The target is a tetracyclin repressor-like C-terminal domain-containing protein from unclassified Hydrogenophilales; the chain used here may be one domain of it. In regulators of this family, the C-terminal domain typically senses a ligand and forms dimers, while a separate domain binds DNA.

Target sequence: MISKAFAEDVPPLARLERFLDMAYLFQKQLKAHAGHILGCPFGNLANELSTQDDPIREKIQHIFAKLQNLLGGVLLAAQEAGDLAEDIDAGATAKAMLAYFEGVMLLAKNQNEPEVIRQLLPTMAQIRVTKR

The site is a largely greasy surface built from helices and the loops beside them. Phe19, Met22, Leu25, Phe26, Phe42, Leu45, Ile60, Ile63, Leu67 and Leu70 supply most of the nonpolar area, and the N-terminal residues Met1 to Phe6 lie along one edge. Lys59, Lys66, Gln29 and His33 add polar or charged spots.

The binder is a nanobody, numbered sequentially along the chain shown rather than by an antibody scheme.

Starting binder: EVQLQASGGGFVQPGGSLRLSCAASGSTFGDDMIGWFRQAPGKEREFVSAIIDIGRTQSYYADSVKGRFTISRDNSKNTVYLQMNSLRAEDTATYYCAPIFPGFPLSPDDYWGQGTQVTVSS

This is the structural model for those sequences.
């Protein structure tokens, strides 16, 4: 099912958009069956524990670094395919995308409203940071 | 790439218990959140429970299973368990396990697999 959303013949940025739709659908299901959306568990733990538990803070830093590197890889593949301009900084854009993702999840969790995700998260795929 | 295999289903009477297992192969769970889902014939797949363990363990449950089901993780066996107690007819479904919040979309994620059938009947 997840592999169908990310078929290899789909351009890199389109794969990102489908994954964001699946993130929305999962949070919607959590509210329907558990009464609350989860948000991002890594973001939740970062906000709760980063000033109280250095081992967990460092582990979450590592997890976010892996996510930023995966996003950066998507953006580099899009540049190689001609779908993203060469003057875009893939690393900085990946950081901005991750920050945006976490912000959307935090707002949706605070409002207990998965439609916040559907409304805001697609904009993540349009974020661009140019090289300096 | 993580390959997940759910097992441990079977037939049980109402009020009975079963323990399901979700074993990873190919790689470890790592920092992934692992979830249990179920699907009864003609219904949408629904969330049952999830666990994350990154030095602290957090567990989540659907309202319909709270107090009856317990999720746990044994990292030495690379396995997540779902202990199902006080089973009801409504719990009859195929149960699946899958990673939740794996890497971003460009990594192949595991198929849901075939699942394991749980049937609660008199």

In the starting model, binder Asp31 in CDR1 pairs with target Lys59, CDR2 covers Pro41, Phe42, Leu45 and Ile60, and CDR3 reaches Phe19 and Phe26. Structures and outcomes alike, whether gains, losses or no change, are computed estimates, not measurements. Each variant is compared with the best design so far.

The first variant combines aspartic acid 32 to glutamic acid in CDR1 with proline 102 to phenylalanine and proline 105 to leucine in CDR3. Asp32 and Pro105 have no steady target contact, and Pro102 only grazes Leu67. The predicted effect is positive, and all three replacements are carried forward. The modelled pose shifts: Phe102 now covers Ile2, Ile63, Lys66, Leu67 and Leu70, while Leu105 meets Phe19, Met22 and Ala23. The likely reason is the extra nonpolar surface buried in CDR3, though the replacements are not separated.

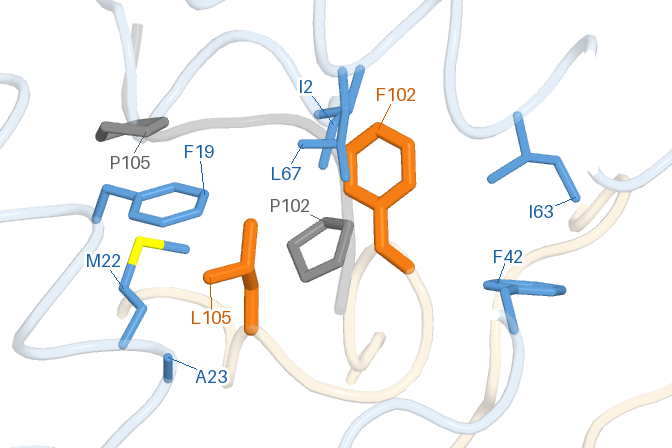
Proline 102 to phenylalanine and proline 105 to leucine, near target Phe19, Met22, Ile63 and Leu67; old side chains are gray, new ones orange and target residues blue. These views use one predicted model apiece and draw its polar contacts as dashes; the text counts only contacts that most of the models share.

Next come isoleucine 54 to methionine in CDR2 and phenylalanine 101 to leucine in CDR3. Ile54 sits against target Phe42 and Leu45; Phe101 covers Met1, Ile2 and Met22. The predicted effect is negative, so neither is kept. Met54 holds its old contacts and adds Ile60, but Leu101 turns to Phe42 and leaves the N-terminal edge. That lost contact may be the cause, although the pair is untested apart.

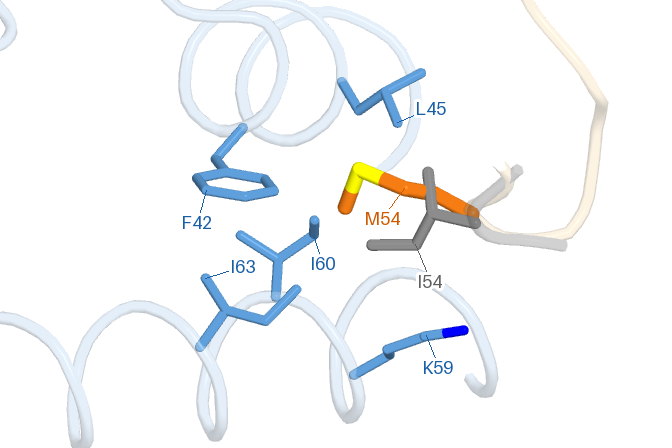
Isoleucine 54 to methionine, with target Phe42, Leu45, Lys59 and Ile60.

Another variant pairs phenylalanine 101 to methionine with leucine 106 to isoleucine, both in CDR3. Phe101 still covers Met1, Ile2 and Met22, while Leu106 rests on Leu25 and Phe26 and shares a backbone hydrogen bond with Met22. Here the predicted effect is neutral, and the best design so far stands. Met101 keeps Met1 and Ile2; Ile106 keeps only Phe26. Methionine is long and nonpolar, which probably lets it stand in for much of the phenylalanine.

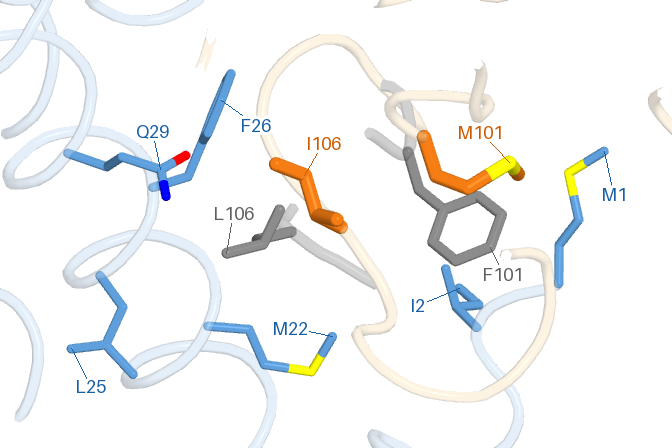
Phenylalanine 101 to methionine and leucine 106 to isoleucine, with target Met1, Ile2, Leu25 and Phe26.

Methionine 33 to phenylalanine, in CDR1, is then tried together with phenylalanine 101 to arginine. Met33 lies on target Phe26, and Phe101 on Met1, Ile2 and Met22. The variant is discarded, its predicted effect being negative. Phe33 moves to Pro41, Arg101 finds no steady partner, and the salt bridge from binder Asp31 to target Lys59 disappears. A charged side chain is probably a poor substitute on this nonpolar edge, but the share due to Phe33 is unknown.

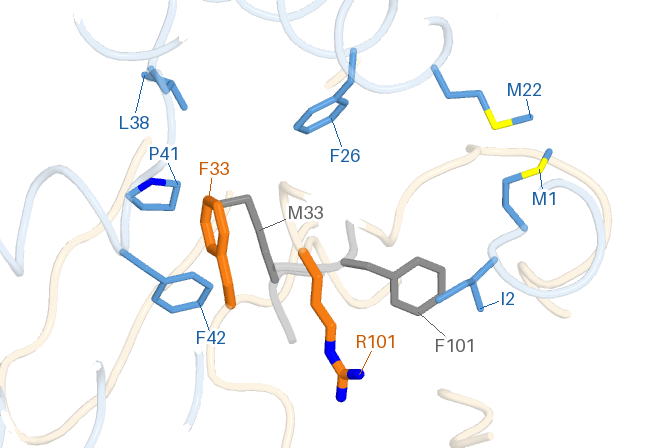
Methionine 33 to phenylalanine and phenylalanine 101 to arginine, with target Met1, Ile2, Phe26 and Pro41.

Three neighbors in CDR3 change at once: phenylalanine 101 to proline, phenylalanine 102 to tyrosine and glycine 103 to serine. The two phenylalanines cover the N-terminal edge and the Ile63 to Leu70 stretch respectively; Gly103 makes only light contacts. The predicted effect is strongly negative, and nothing is kept. The pose shifts, Tyr102 loses all steady contact, and Pro101 merely grazes Phe19. The loss of both nonpolar anchors is a plausible cause, with no way to tell which replacement starts it.

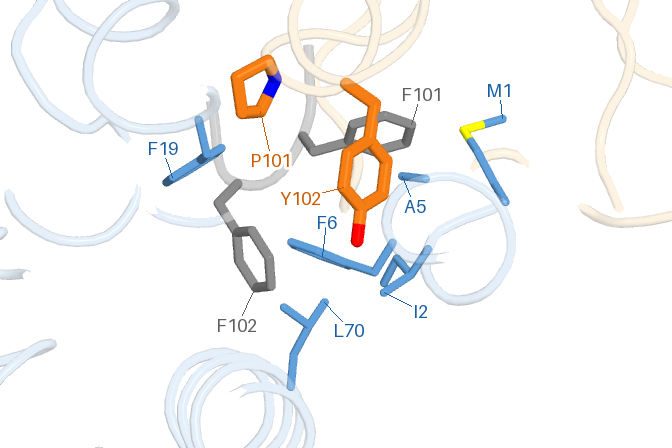
Phenylalanine 101 to proline and phenylalanine 102 to tyrosine, with target Met1, Ile2, Phe19 and Leu70.

Glutamic acid 32 to glycine is combined with leucine 106 to tryptophan. Glu32 has no steady target contact; Leu106 rests on Leu25 and Phe26 and shares its backbone bond with Met22. A positive predicted effect makes this the best design so far. Trp106 keeps Leu25 and Phe26 and reaches Gln29, although the backbone bond is no longer seen. The larger aromatic surface probably helps; Gly32 still touches nothing steadily.

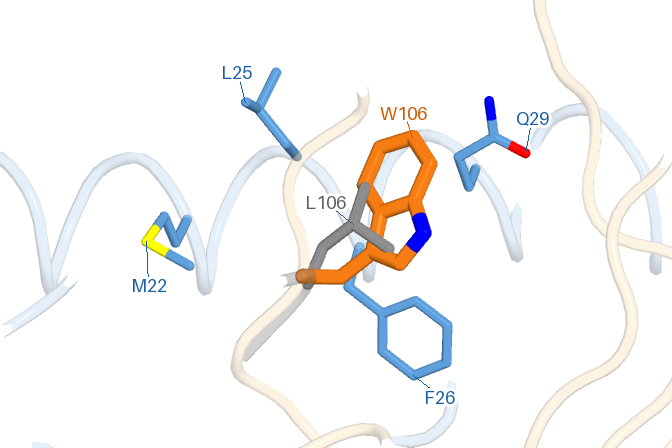
Leucine 106 to tryptophan, with target Met22, Leu25, Phe26 and Gln29.

The next variant changes aspartic acid 31 to asparagine in CDR1 and phenylalanine 102 to isoleucine in CDR3. Asp31 pairs with target Lys59 and touches Ile63, while Phe102 covers Ile63, Lys66, Leu67 and Leu70. Strongly negative is the predicted effect, and the variant is dropped. Asn31 keeps only Ile63, and Ile102 holds Leu67 and gains the target's own Phe101 as the pose shifts. Asparagine has no charge to pair with lysine, and isoleucine is smaller than phenylalanine; either could matter.

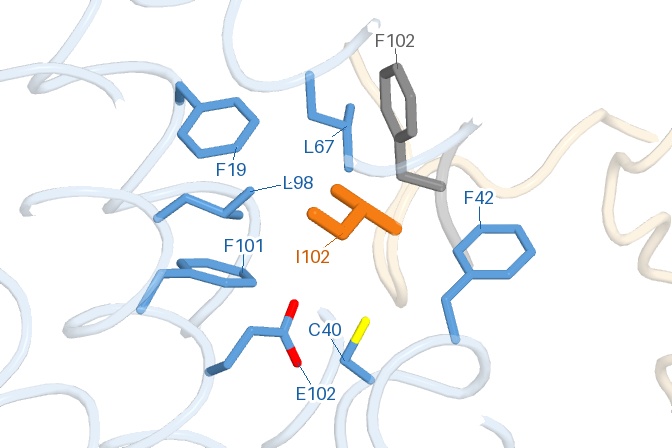
Phenylalanine 102 to isoleucine, with target Phe19, Phe42, Leu67 and Phe101.

Glycine 32 to glutamic acid restores an earlier residue, alongside tyrosine 111 to glutamine near the end of CDR3. Neither old residue has a steady target contact. The predicted effect is positive, and both replacements join the best design so far. Glu32 grazes Lys66, Gln111 grazes Lys4, and binder Phe104 gains Met105. These small changes hardly explain the gain, and the two replacements are not separated.

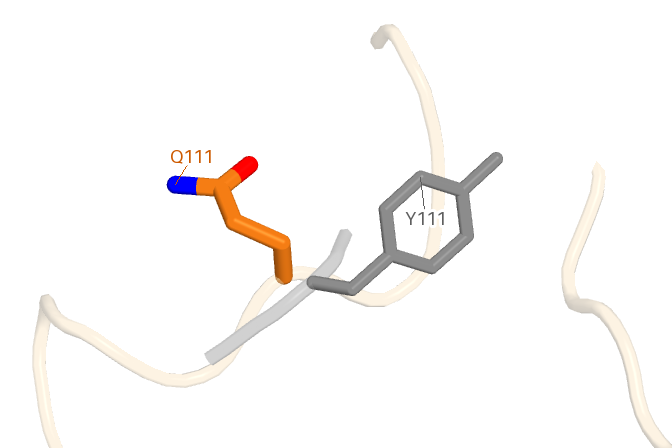
Tyrosine 111 to glutamine, with no target residue close enough to be drawn.

Phenylalanine 102 to alanine and tryptophan 106 to leucine are tested together. Phe102 covers Ile63, Lys66, Leu67 and Leu70; Trp106 lies on Leu25, Phe26 and Gln29. The predicted effect is strongly negative, so both phenylalanine and tryptophan stay. Ala102 keeps Leu67 alone, and Leu106 makes only glancing contacts. Cutting down two large side chains likely leaves nonpolar target surface uncovered.

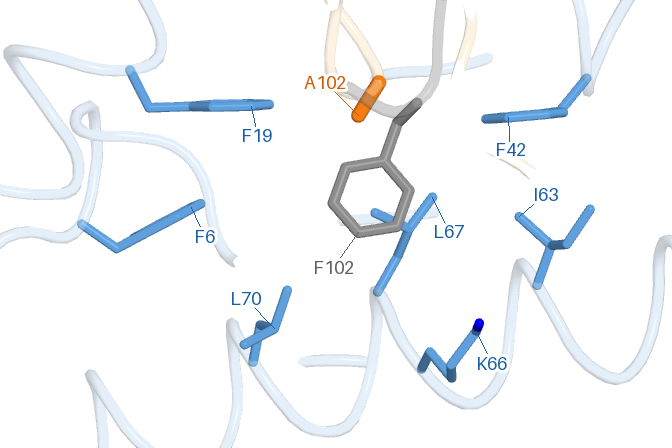
Phenylalanine 102 to alanine, with target Ile63, Lys66, Leu67 and Leu70.

A variant of CDR2 and CDR3 joins isoleucine 52 to leucine, isoleucine 54 to methionine and leucine 105 to arginine. Ile52 touches Pro41 and Phe42, Ile54 touches Phe42, Lys59 and Ile60, and Leu105 sits among Ala5, Phe19 and Met22. It is not carried forward: the predicted effect is strongly negative. Leu52 and Met54 both settle on Phe42 and Leu45, whereas Arg105 leaves its pocket for Phe26 and the pose shifts. Placing a charge in nonpolar surroundings is the likeliest problem, but it is not isolated.

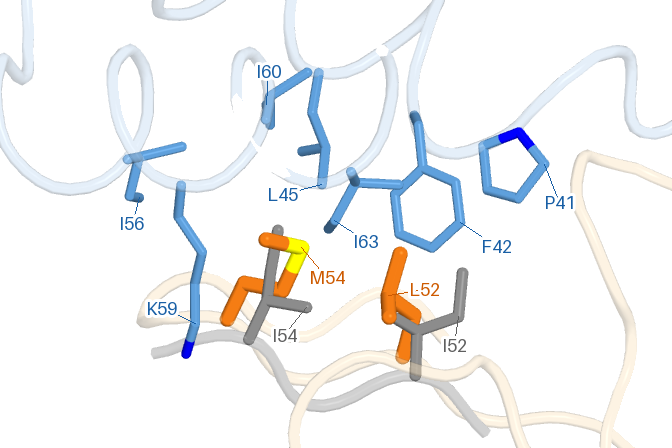
Isoleucine 52 to leucine and isoleucine 54 to methionine, with target Pro41, Phe42, Leu45 and Ile60.

Phenylalanine 29 to leucine in CDR1 accompanies phenylalanine 102 to leucine and phenylalanine 104 to valine in CDR3. Phe29 grazes Met1, Phe102 covers the Ile63 to Leu70 stretch, and Phe104 fills a pocket of Phe19, Ala23, Cys40, Leu67, Phe101 and Met105. For this set the predicted effect is strongly negative, and the best design so far is unchanged. Leu102 redirects to Phe19, Cys40, Phe42, Leu67 and Phe101, while Val104 keeps just Ala23. Valine is probably too small to fill that pocket, though the other changes may contribute.

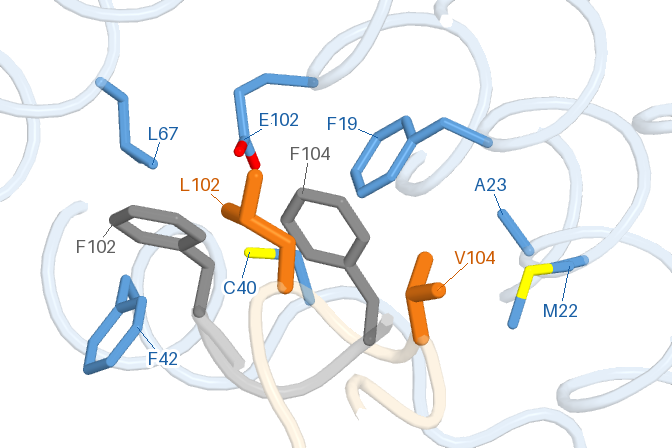
Phenylalanine 102 to leucine and phenylalanine 104 to valine, with target Phe19, Ala23, Cys40 and Leu67.

Methionine 33 to phenylalanine returns, now with phenylalanine 101 to methionine. Met33 rests on target Phe26, and Phe101 on Met1, Ile2 and Ser3. The predicted effect is strongly negative, and both originals remain. Phe33 swings to Leu38 and Pro41, and Met101 only skims the N-terminal residues. Since methionine 101 is neutral in an earlier background, the bulkier Phe33 is a suspect, not a proven cause.

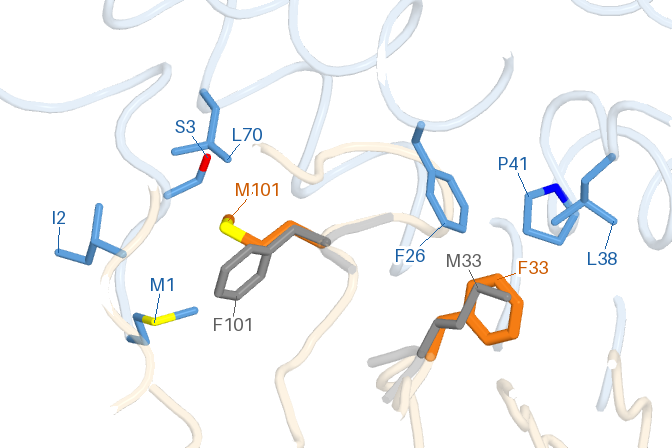
Methionine 33 to phenylalanine and phenylalanine 101 to methionine, with target Met1, Ile2, Phe26 and Pro41.

Phenylalanine 29 to leucine is next paired with phenylalanine 102 to glutamic acid. Phe29 barely meets Met1; Phe102 lies over Ile63, Lys66, Leu67 and Leu70. The variant is rejected on a strongly negative predicted effect. Glu102 only grazes Lys4, the pose shifts, and binder Asp31 loses its packing on Lys59 and Ile63. A charged side chain is likely unsuited to the nonpolar surface that phenylalanine covers.

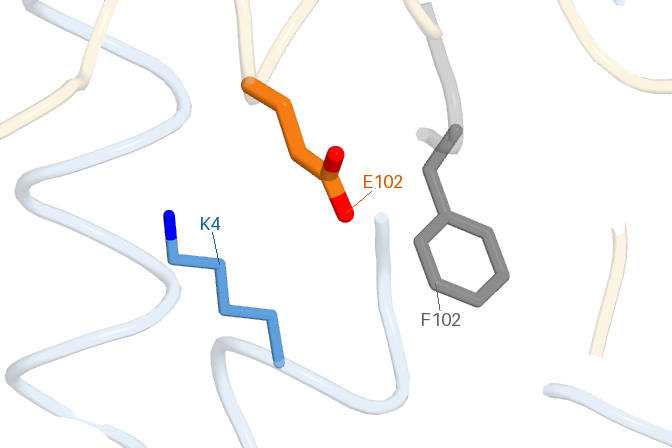
Phenylalanine 102 to glutamic acid, with target Lys4.

Phenylalanine 102 to valine comes with serine 107 to valine, also in CDR3. Phe102 has the same helix contacts as before, and Ser107 touches Met22. Again the predicted effect is strongly negative, and neither valine is retained. Val102 lands on Pro41, Val107 has no steady contact, and the pose shifts. Valine is nonpolar but short, so lost coverage is the probable reason.

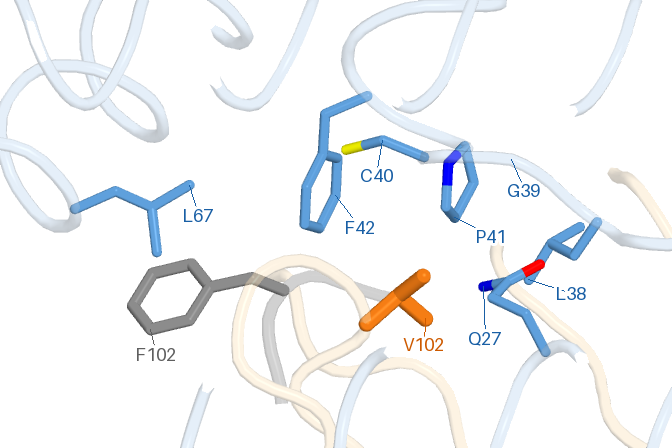
Phenylalanine 102 to valine, with target Leu38, Pro41, Phe42 and Leu67.

Three CDR3 positions change in the following variant: phenylalanine 102 to proline, phenylalanine 104 to leucine and tryptophan 106 to leucine. Together the old residues cover the Ile63 to Leu70 stretch, the Phe19 pocket and the Leu25, Phe26 and Gln29 patch. The set is dropped, with a strongly negative predicted effect. Pro102 meets Phe42, Leu104 and Leu106 both fall back on Phe19, and the pose shifts. Losing three aromatic side chains at once probably costs much of the coverage.

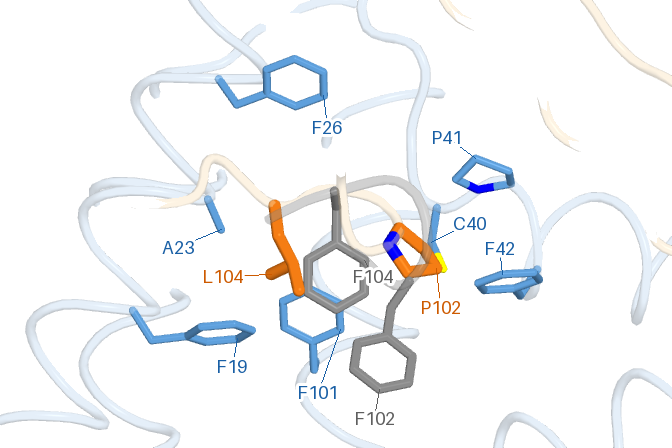
Phenylalanine 102 to proline and phenylalanine 104 to leucine, with target Phe19, Cys40, Phe42 and Phe101.

Serine 27 to valine and phenylalanine 29 to tryptophan, in and around CDR1, join glycine 55 to leucine in CDR2. Ser27 and Phe29 graze Met1, and Gly55 grazes Ile56. The predicted effect is neutral, so the set is not adopted. Trp29 now rests firmly on Met1 and Leu55 on Ile56, but Ile52 loses Pro41 and Ile54 loses Lys59. The new nonpolar contacts may simply offset those losses.

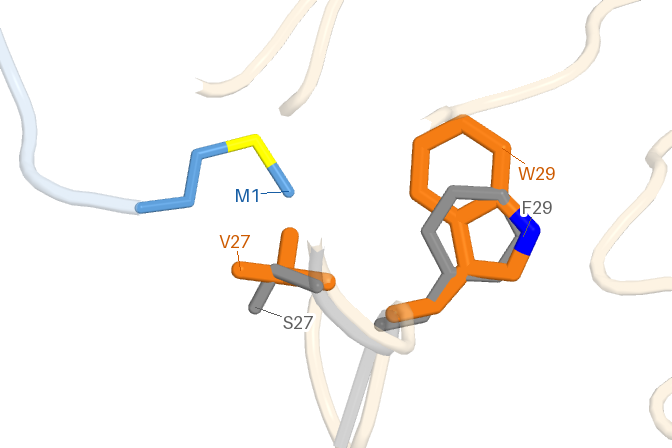
Serine 27 to valine and phenylalanine 29 to tryptophan, with target Met1.

Glycine 55 to alanine is combined with phenylalanine 101 to tryptophan. Gly55 grazes Ile56, and Phe101 covers Met1, Ile2 and Ser3. The predicted effect is negative, and both old residues stay. Ala55 gains Ile56, while Trp101 keeps Met1 and Ser3 but loses Ile2; several CDR2 contacts also fade. The larger ring may fit this edge less well, though the alanine could share the blame.

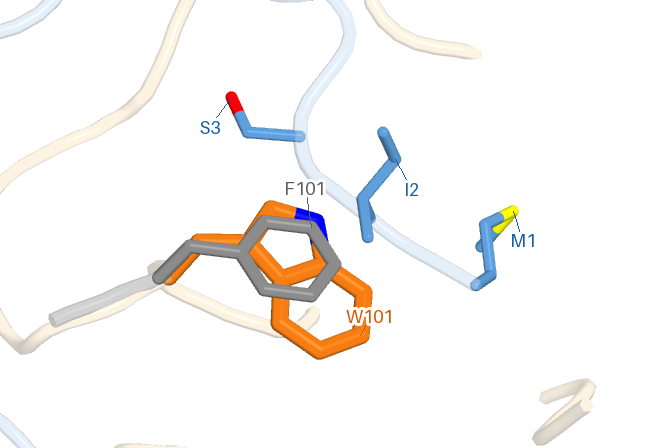
Phenylalanine 101 to tryptophan, with target Met1, Ile2 and Ser3.

The overall best design is therefore the one completed by glutamic acid 32 and glutamine 111. It also carries phenylalanine 102, leucine 105 and tryptophan 106, and it is predicted to be far better than the start.

Final binder: EVQLQASGGGFVQPGGSLRLSCAASGSTFGDEMIGWFRQAPGKEREFVSAIIDIGRTQSYYADSVKGRFTISRDNSKNTVYLQMNSLRAEDTATYYCAPIFFGFLWSPDDQWGQGTQVTVSS

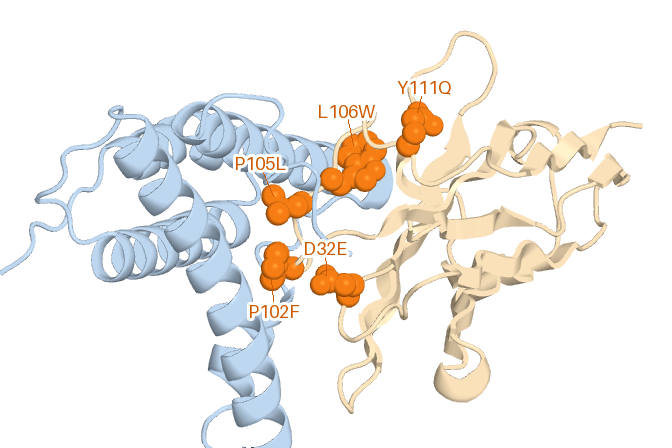
The whole final complex, target in pale blue and binder in pale orange, with side chains that differ from the start as orange spheres.

What the predictions favor is a CDR3 rich in large nonpolar side chains. Position 102 carries the clearest lesson: phenylalanine covers Ile63, Lys66, Leu67 and Leu70, and every later substitute, whether smaller, charged or tyrosine, falls in a strongly negative set, though always with other changes. Phenylalanine 104 suits the pocket around Phe19 and Leu67; valine and leucine both lose most of it. Position 106 favors tryptophan over leucine, and 105 favors leucine, with arginine a probable mistake.

At position 101, phenylalanine works best against the N-terminal edge. Methionine is tolerated once, but variants that lose Ile2 all fare worse. In CDR1, keeping methionine 33 on Phe26 and aspartic acid 31 paired with Lys59 looks prudent, though neither is tested alone. Isoleucines 52 and 54 serve the Phe42 and Ile60 side, with no replacement there shown to help. Positions 32 and 111 touch little, so their part in the predicted gains remains open. The main things to avoid are charge on the greasy surface, small side chains at the aromatic anchors, and added bulk at position 33.